Engineer: A loop proline sits beside an alanine-rich helical surface on the target, bacterial 2-amino-4-hydroxy-6-hydroxymethyldihydropteridine pyrophosphokinase.

The target sequence is: MNAPARAWVALGANLGDARRALVDALSALAALPGTRVVAVSSLYRSAPVDTAGPDFLNAVAALDTGLAPADLLAAMHAIEHAAGRERPYRNAPRLLDLDLLLHGDTLSDAPALVLPHPRMHLRAFVMAPLAELAPTLSVPGRGRVDMLLERITGQPIERLHPAPDGPDRPGWPGPLYPPTSAPSRDNRDNP

The starting 65-residue minibinder is: EYTLEDILKDEEFKKIFLKRLKVFVEVFGRIFKANGAPQEQFIAALNLFISIQPRLFEKYKEEKQ

This is the structural model for those sequences.
């Protein structure tokens, strides 16, 4: 297994029980080999632009992972598939989107694995939750997350929950399984 | 609340479930093997996959009815 790298994943859901879908996705990511969910942003809400459909719920997670970028992405696609991303029957809900934003300092222009994510810097529903967790993070070739977020206009977004460290964040994860090396305080409802 | 037994009795959703299971086992199995991960960790991931299917079946039944 490779030495751990910091990966950043965007999560989105807009149908069914979207909060539950995001929690299930985080649990599945944490179940991957050599992978730990280190932090999760608040939930954010955005309205669909062209439809009267349900609002999108969005979050960003930080992972420490020993998985290579291609393996992590393949696992993310399997998680989406398991959550019913494809429509196997008429009117099936499409519940979950996962995007790999960054994997350490990896640069890739491979068609199936573009890193950094080619559109992350254009999306308030990605950049706002990412800025909550890591405002001074530099996206390779693009600059700091806080500066990139400031450039986005015309994309209303609402933070739904207090800071991730608050006890009023029900159902949002602390550690999804115990860390193998260093304990950290989970302040999402458990000391 | 639905169970896995309920899912296996519905022939249409059973096909959907089995397709999802096949993809999950193929992808996660390869990743776990390639990274030398313990069998217990793979079984935990598989149990998590199975645990979300009743909720998806509930939505399927609502849409069909």
């Amino acid at each position: 297994m490779n030495a751990p790298a910091r990966a950043w994943v965007a999560l989105g859901a807009n149908l069914g029980d979207a909060r539950r879908a995001l929690v299930d996705a985080l649990s599945a990511l944490a179940a991957l080999p050599g992978t730990r969910v280190v932090a999760v942003s608040s939930l954010y809400r955005s309205a669909p632009v062209d439809t009267a459909g349900p609002d999108f719920l969005n979050a960003v997670a930080a992972l420490d992972t020993g998985l290579a970028p291609a393996d992590l992405l393949a696992a993310m696609h399997a998680i989406e598939h398991a959550a019913g991303r494809e429509r196997p029957y008429r009117n099936a809900p499409r519940l979950l989107d996962l995007d790999l934003l960054l994997h350490g300092d990896t640069l890739s222009d491979a068609p199936a694995l573009v890193l950094p994510h080619p559109r992350m810097h254009l999306r308030a529903f990605v950049m706002a939750p990412l800025a909550e967790l890591a405002p001074t993070l530099s996206v390779p070739g693009r600059g700091r997350v806080d500066m990139l977020l400031e450039r986005i206009t015309g994309q209303p977004i609402e933070r739904l929950h207090p800071a991730p460290d608050g006890p009023d964040r029900p159902g949002w994860p602390g550690p999804l399984y115990p860390p193998t090396s260093a304990p950290s305080r989970d302040n999402r409802d458990n000391p | 609340e639905y169970t896995l037994e309920d899912i296996l009795k519905d022939e249409e959703f059973k096909k959907i479930f089995l397709k999802r299971l096949k993809v999950f086992v193929e992808v996660f199995g390869r990743i776990f093997k390639a990274n030398g991960a313990p069998q217990e960790q793979f079984i935990a991931a598989l149990n998590l996959f199975i645990s979300i299917q009743p909720r998806l079946f509930e939505k399927y039944k609502e849409e069909k009815q």

Analyst: That proline is the target's P33, and the binder meets the site mainly through helices 2 and 3. Every structure here, and every verdict on whether binding rises, falls or holds, comes from computation rather than measurement.

Engineer: I need a binder at least as good as the baseline, our best design so far. Does Y2I clear that bar?

Analyst: Yes, it is predicted to match it. Binder position 2 lies in a loop, where neither side chain steadily touches the target. We keep the tyrosine.

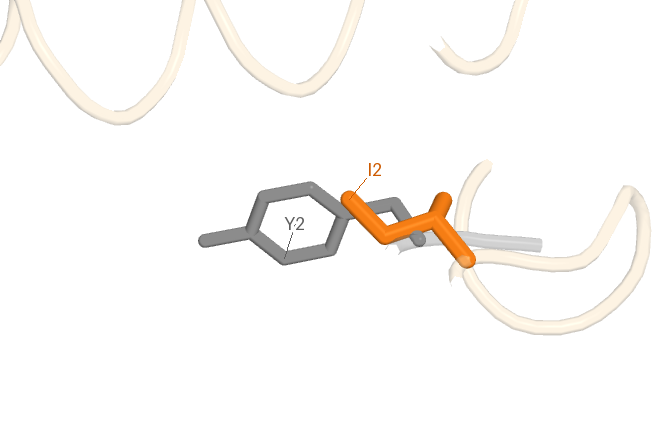
Y2I, with the old side chain in gray and the new in orange; target residues, blue in close-ups, are too distant to appear. Here and below, any dashes link polar atoms that lie close in one sampled model; the text goes by what most predictions agree on, which may be fewer bonds.

Engineer: Does A37P sacrifice binding strength?

Analyst: Yes, a great deal of predicted strength. The binder's loop alanine rests against target P33, while the mutant cannot be placed reliably. Proline may restrict the backbone too much for this turn.

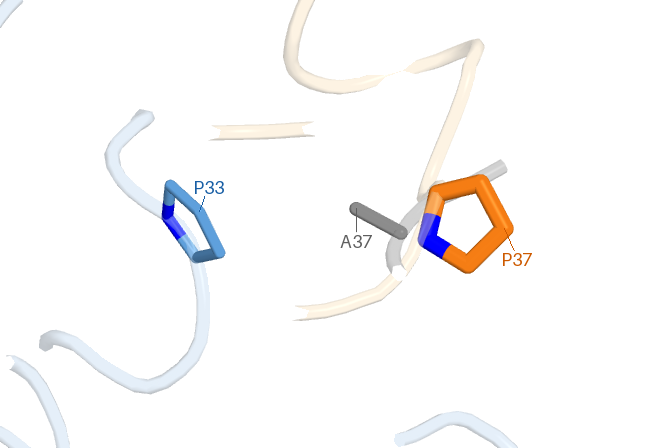
A37P beside target P33.

Engineer: Is F32L an upgrade?

Analyst: No, a large predicted downgrade. F32, in binder helix 2, also lies against target P33, and leucine leaves the binding arrangement uncertain. Aromatic rings pair well with proline, which a smaller, branched side chain may not reproduce.

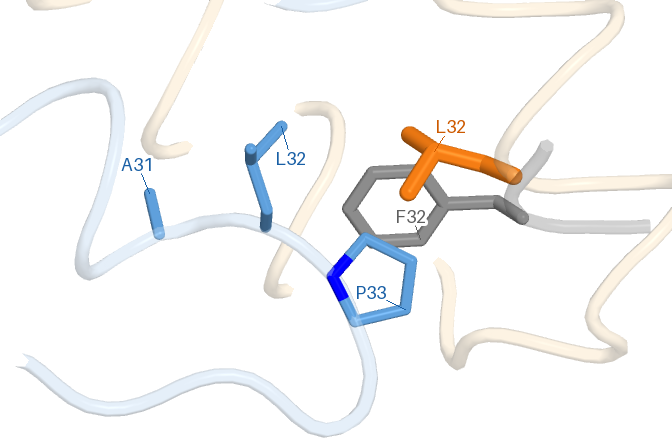
F32L near target A31, L32 and P33.

Engineer: Does the binder's R20F make it weaker?

Analyst: Yes, weaker in the prediction. This helix 2 arginine lies along target H81 and A82. Phenylalanine keeps both and adds G84, while binder K59 reaches target L15. The added contacts don't explain the loss; a long, flexible, charged side chain may simply fit better.

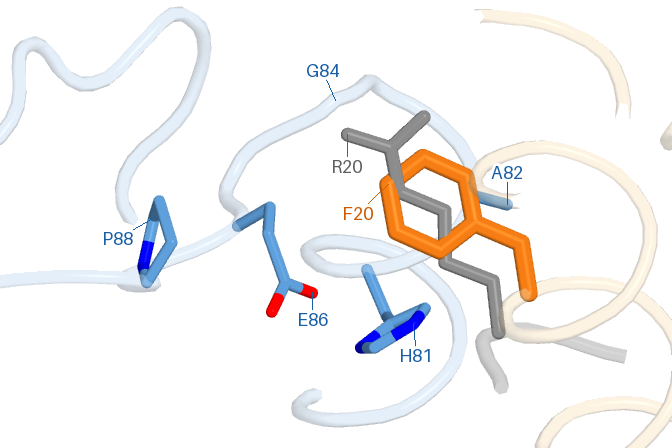
R20F near target H81, A82 and G84.

Engineer: Does Q41Y at least equal the baseline?

Analyst: No, it is predicted to fall short. The glutamine in binder helix 3 only grazes the target's A31 to G34 stretch. Tyrosine instead meets A182 in the target's tail, perhaps a poor anchor.

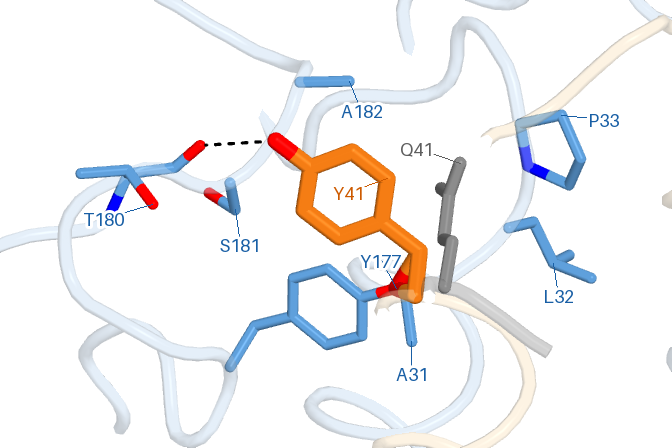
Q41Y with target A31, L32, P33 and A182.

Engineer: Does F32W cost binding strength?

Analyst: Yes, predicted strength drops, though less than with leucine. Tryptophan keeps target P33 and extends to A31 and L32. Together, the two mutations suggest that this spot favors an aromatic ring of phenylalanine's size.

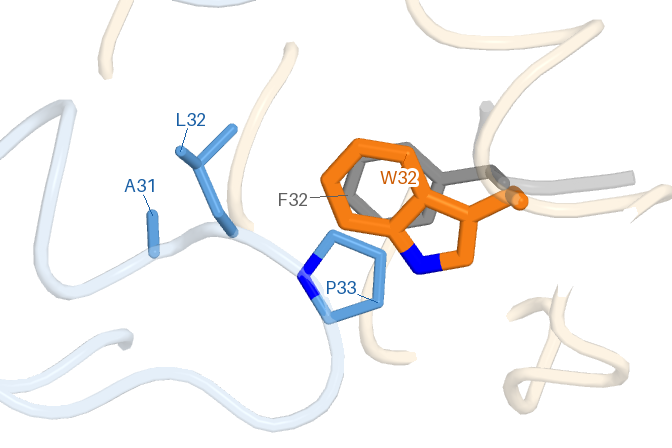
F32W against target A31, L32 and P33.

Engineer: Is R20Q on the binder a step up?

Analyst: No, a big predicted step down. Where arginine covers target H81 and A82, glutamine yields no dependable model of the complex. It lacks the charge, as phenylalanine does, but also offers less nonpolar surface, which may be why it fares worse.

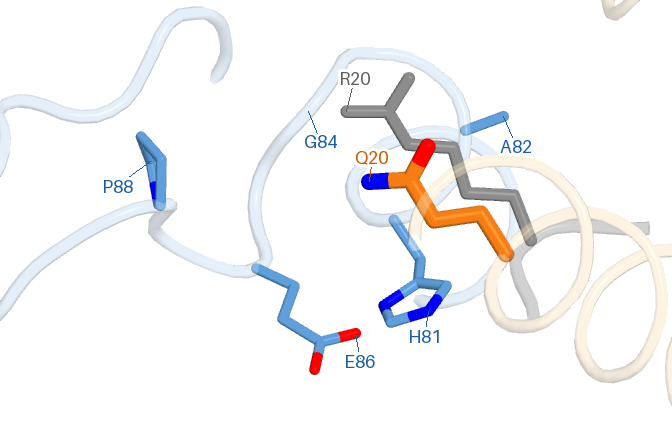
R20Q near target H81, A82 and G84.

Engineer: Does S51G weaken the binder?

Analyst: Not weaker; far stronger, the prediction says. Neither residue at this helix 3 position holds a target contact, so contacts don't account for the gain. Glycine usually destabilizes helices, but here it may let the binder settle differently. S51G joins the baseline.

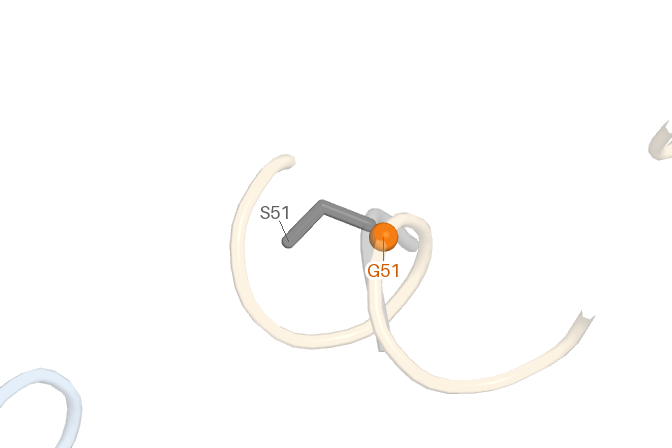
S51G, with no target residue close enough to draw.

Engineer: Does R55Y measure up to that baseline?

Analyst: No, it is predicted to fall far short. R55, in binder helix 3, forms a salt bridge with target D24 and lies against target R20 despite their like charges. Tyrosine touches D17 instead. Giving up both original partners at once may be the cost.

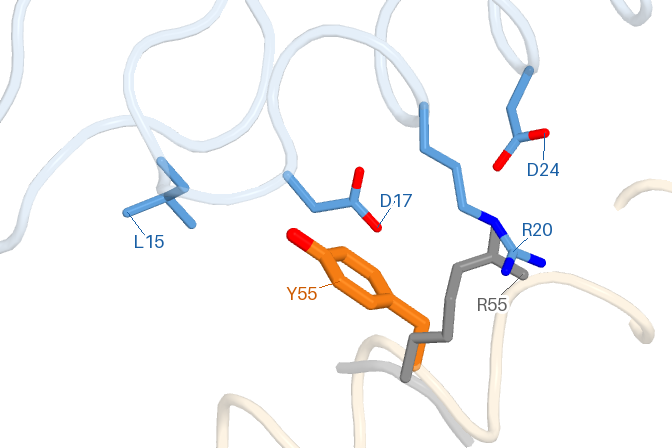
R55Y among target D17, R20 and D24.

Engineer: Does F49W give up binding strength?

Analyst: Yes, a large amount in the prediction. Both rings at this helix 3 position meet target A82, and binder K59 picks up target G16. Those contacts leave the drop unexplained, though tryptophan may be too bulky for the space.

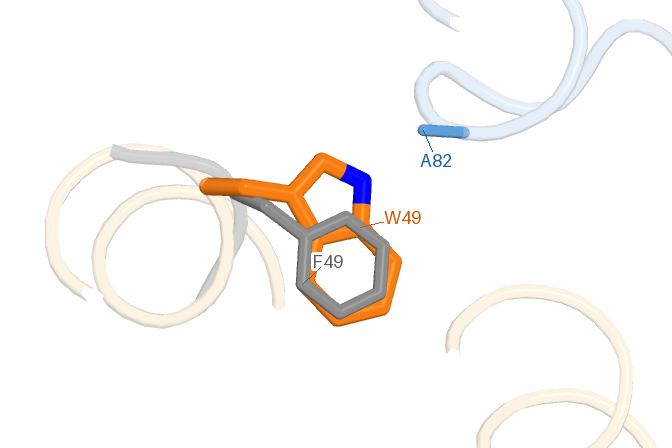
F49W beside target A82, with the old binder laid onto the new pose.

Engineer: Is N35Y an upgrade?

Analyst: Yes, a predicted upgrade. The asparagine in binder helix 2 touches target M1. Tyrosine instead nestles against P33, L67 and D71, hydrogen bonding to D71 and the A68 backbone. Binder K59 also meets target G16. A ring tipped with a hydroxyl likely suits this nonpolar patch with its polar rim. N35Y is carried forward.

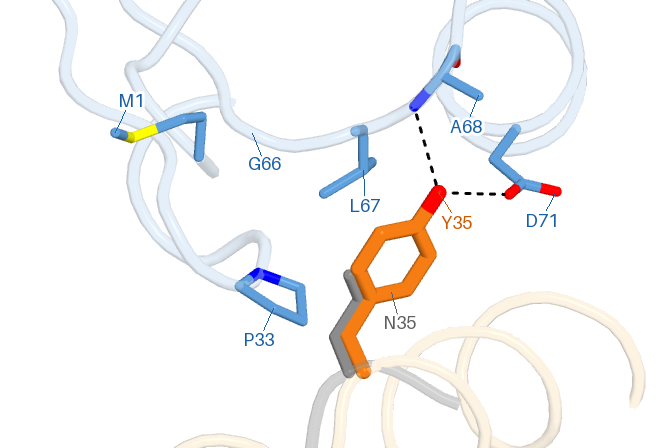
N35Y with target M1, P33, L67, A68 and D71.

Engineer: Is the binder any weaker with A34K?

Analyst: Not weaker, just equivalent in the prediction. The helix 2 alanine has no lasting target contact, whereas lysine forms a salt bridge with target D71. Binder I52 gains target A83, and binder K59 loses target G16. Binder R30 already pairs with D71, so another positive charge may add little. Alanine stays.

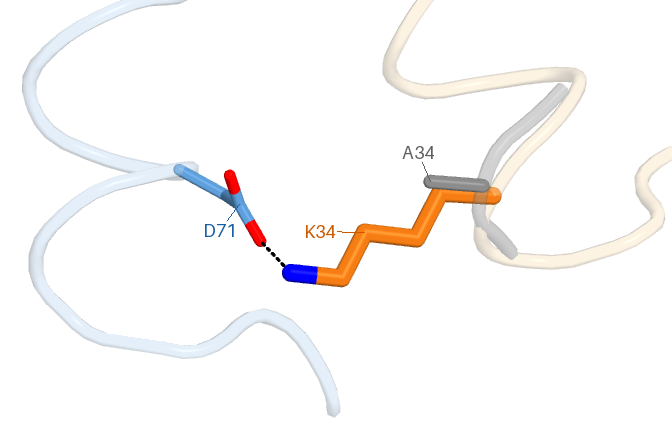
A34K beside target D71.

Engineer: Does E62K meet the baseline's standard?

Analyst: Yes, it is predicted to match it. Neither charge at this spot late in helix 3 engages the target. Binder E63 gains a hydrogen bond to target Y89 while binder K59 loses target G16, with no evident net benefit. We keep E62.

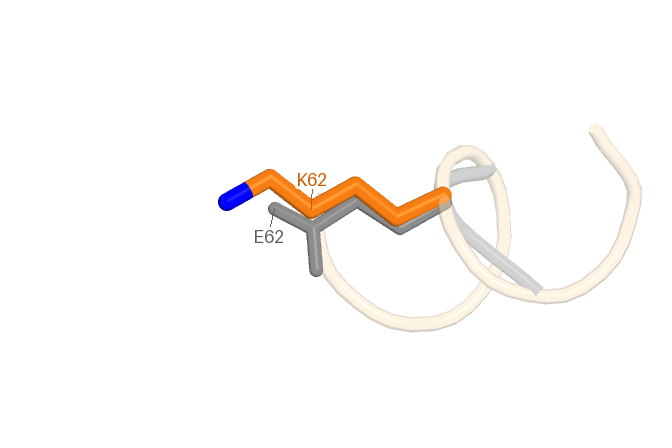
E62K, with no target residue near enough to show.

Engineer: Does P54L sacrifice binding strength?

Analyst: No, predicted strength improves. Neither residue steadily contacts the target, but proline interrupts a helix's backbone hydrogen bonding, so leucine may make helix 3 more regular. Farther along, binder E63 now rests on target Y89, and binder K59 leaves target G16. P54L enters the baseline.

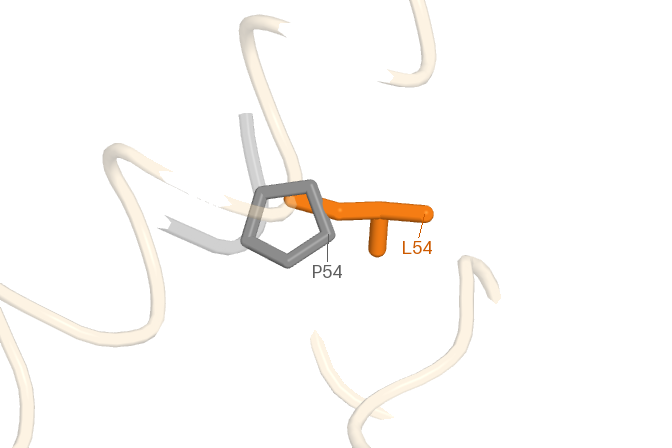
P54L, with no target residue within drawing range.

Engineer: Is R55F an improvement?

Analyst: No, more of a predicted sidegrade. Phenylalanine drops the salt bridge to target D24 but keeps target R20 and adds D17, while binder E63 loses target Y89. So the bridge is dispensable here. Keeping R20 without charge repulsion may compensate, a contact tyrosine lacks, although the tyrosine trial uses an earlier baseline. R55 stays.

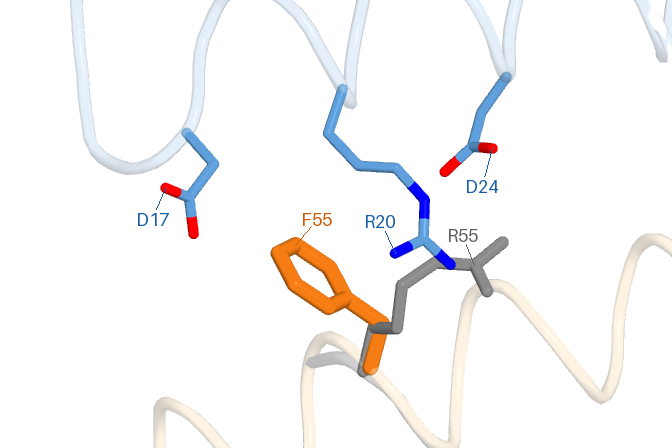
R55F among target D17, R20 and D24.

Engineer: Does E63H make this a weaker binder?

Analyst: Not weaker, about equal by prediction. Near the end of helix 3, glutamate leans on target Y89, which histidine merely brushes. Binder I16, L48 and Y60 also lose target P88, A28 and Y89, respectively, suggesting those contacts count for little here. E63 stays.

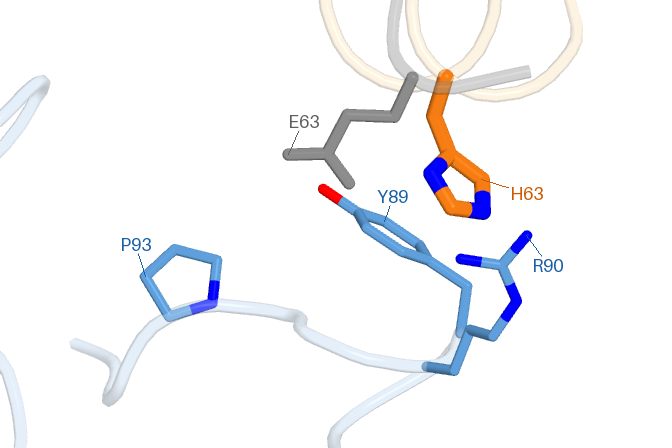
E63H near target Y89, R90 and P93.

Engineer: Which design is best overall?

Analyst: The one carrying N35Y, S51G and P54L, predicted to bind far better than the start, with a confidently modelled interface.

Its sequence is: EYTLEDILKDEEFKKIFLKRLKVFVEVFGRIFKAYGAPQEQFIAALNLFIGIQLRLFEKYKEEKQ

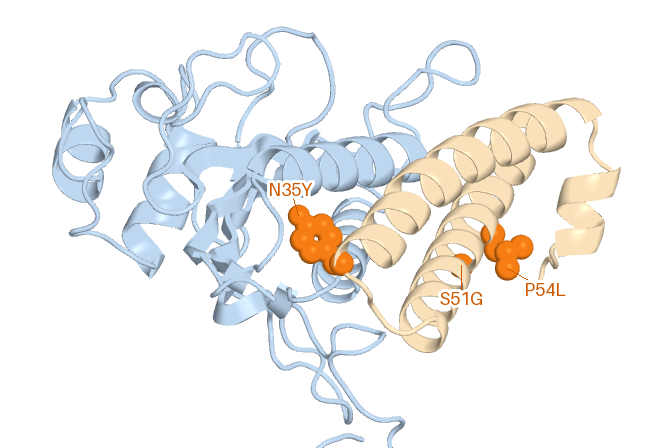
The final complex, with the target in pale blue, the binder in pale orange and the mutated side chains as orange spheres.

Engineer: What does this target want from a binder?

Analyst: The predictions favor a close-fitting, largely nonpolar face. Around target P33, that means phenylalanine at binder 32, alanine at 37 and tyrosine at 35, whose hydroxyl can reach the polar rim. Binder V23, V27, F28 and I31 cover the target's A74 to H81 stretch, and binder R30 pairs with target D71, though no trial varies them.

Near target A82, the predictions favor arginine at binder 20 and phenylalanine at 49. Position 55 takes arginine or phenylalanine, both touching target R20. Away from the contacts, helix 3 does better with glycine at 51 and leucine at 54.

They disfavor tryptophan at 32 or 49, leucine at 32, proline at 37, phenylalanine or glutamine at 20, and tyrosine at 41 or 55. Extra contacts alone are no guarantee of stronger predicted binding.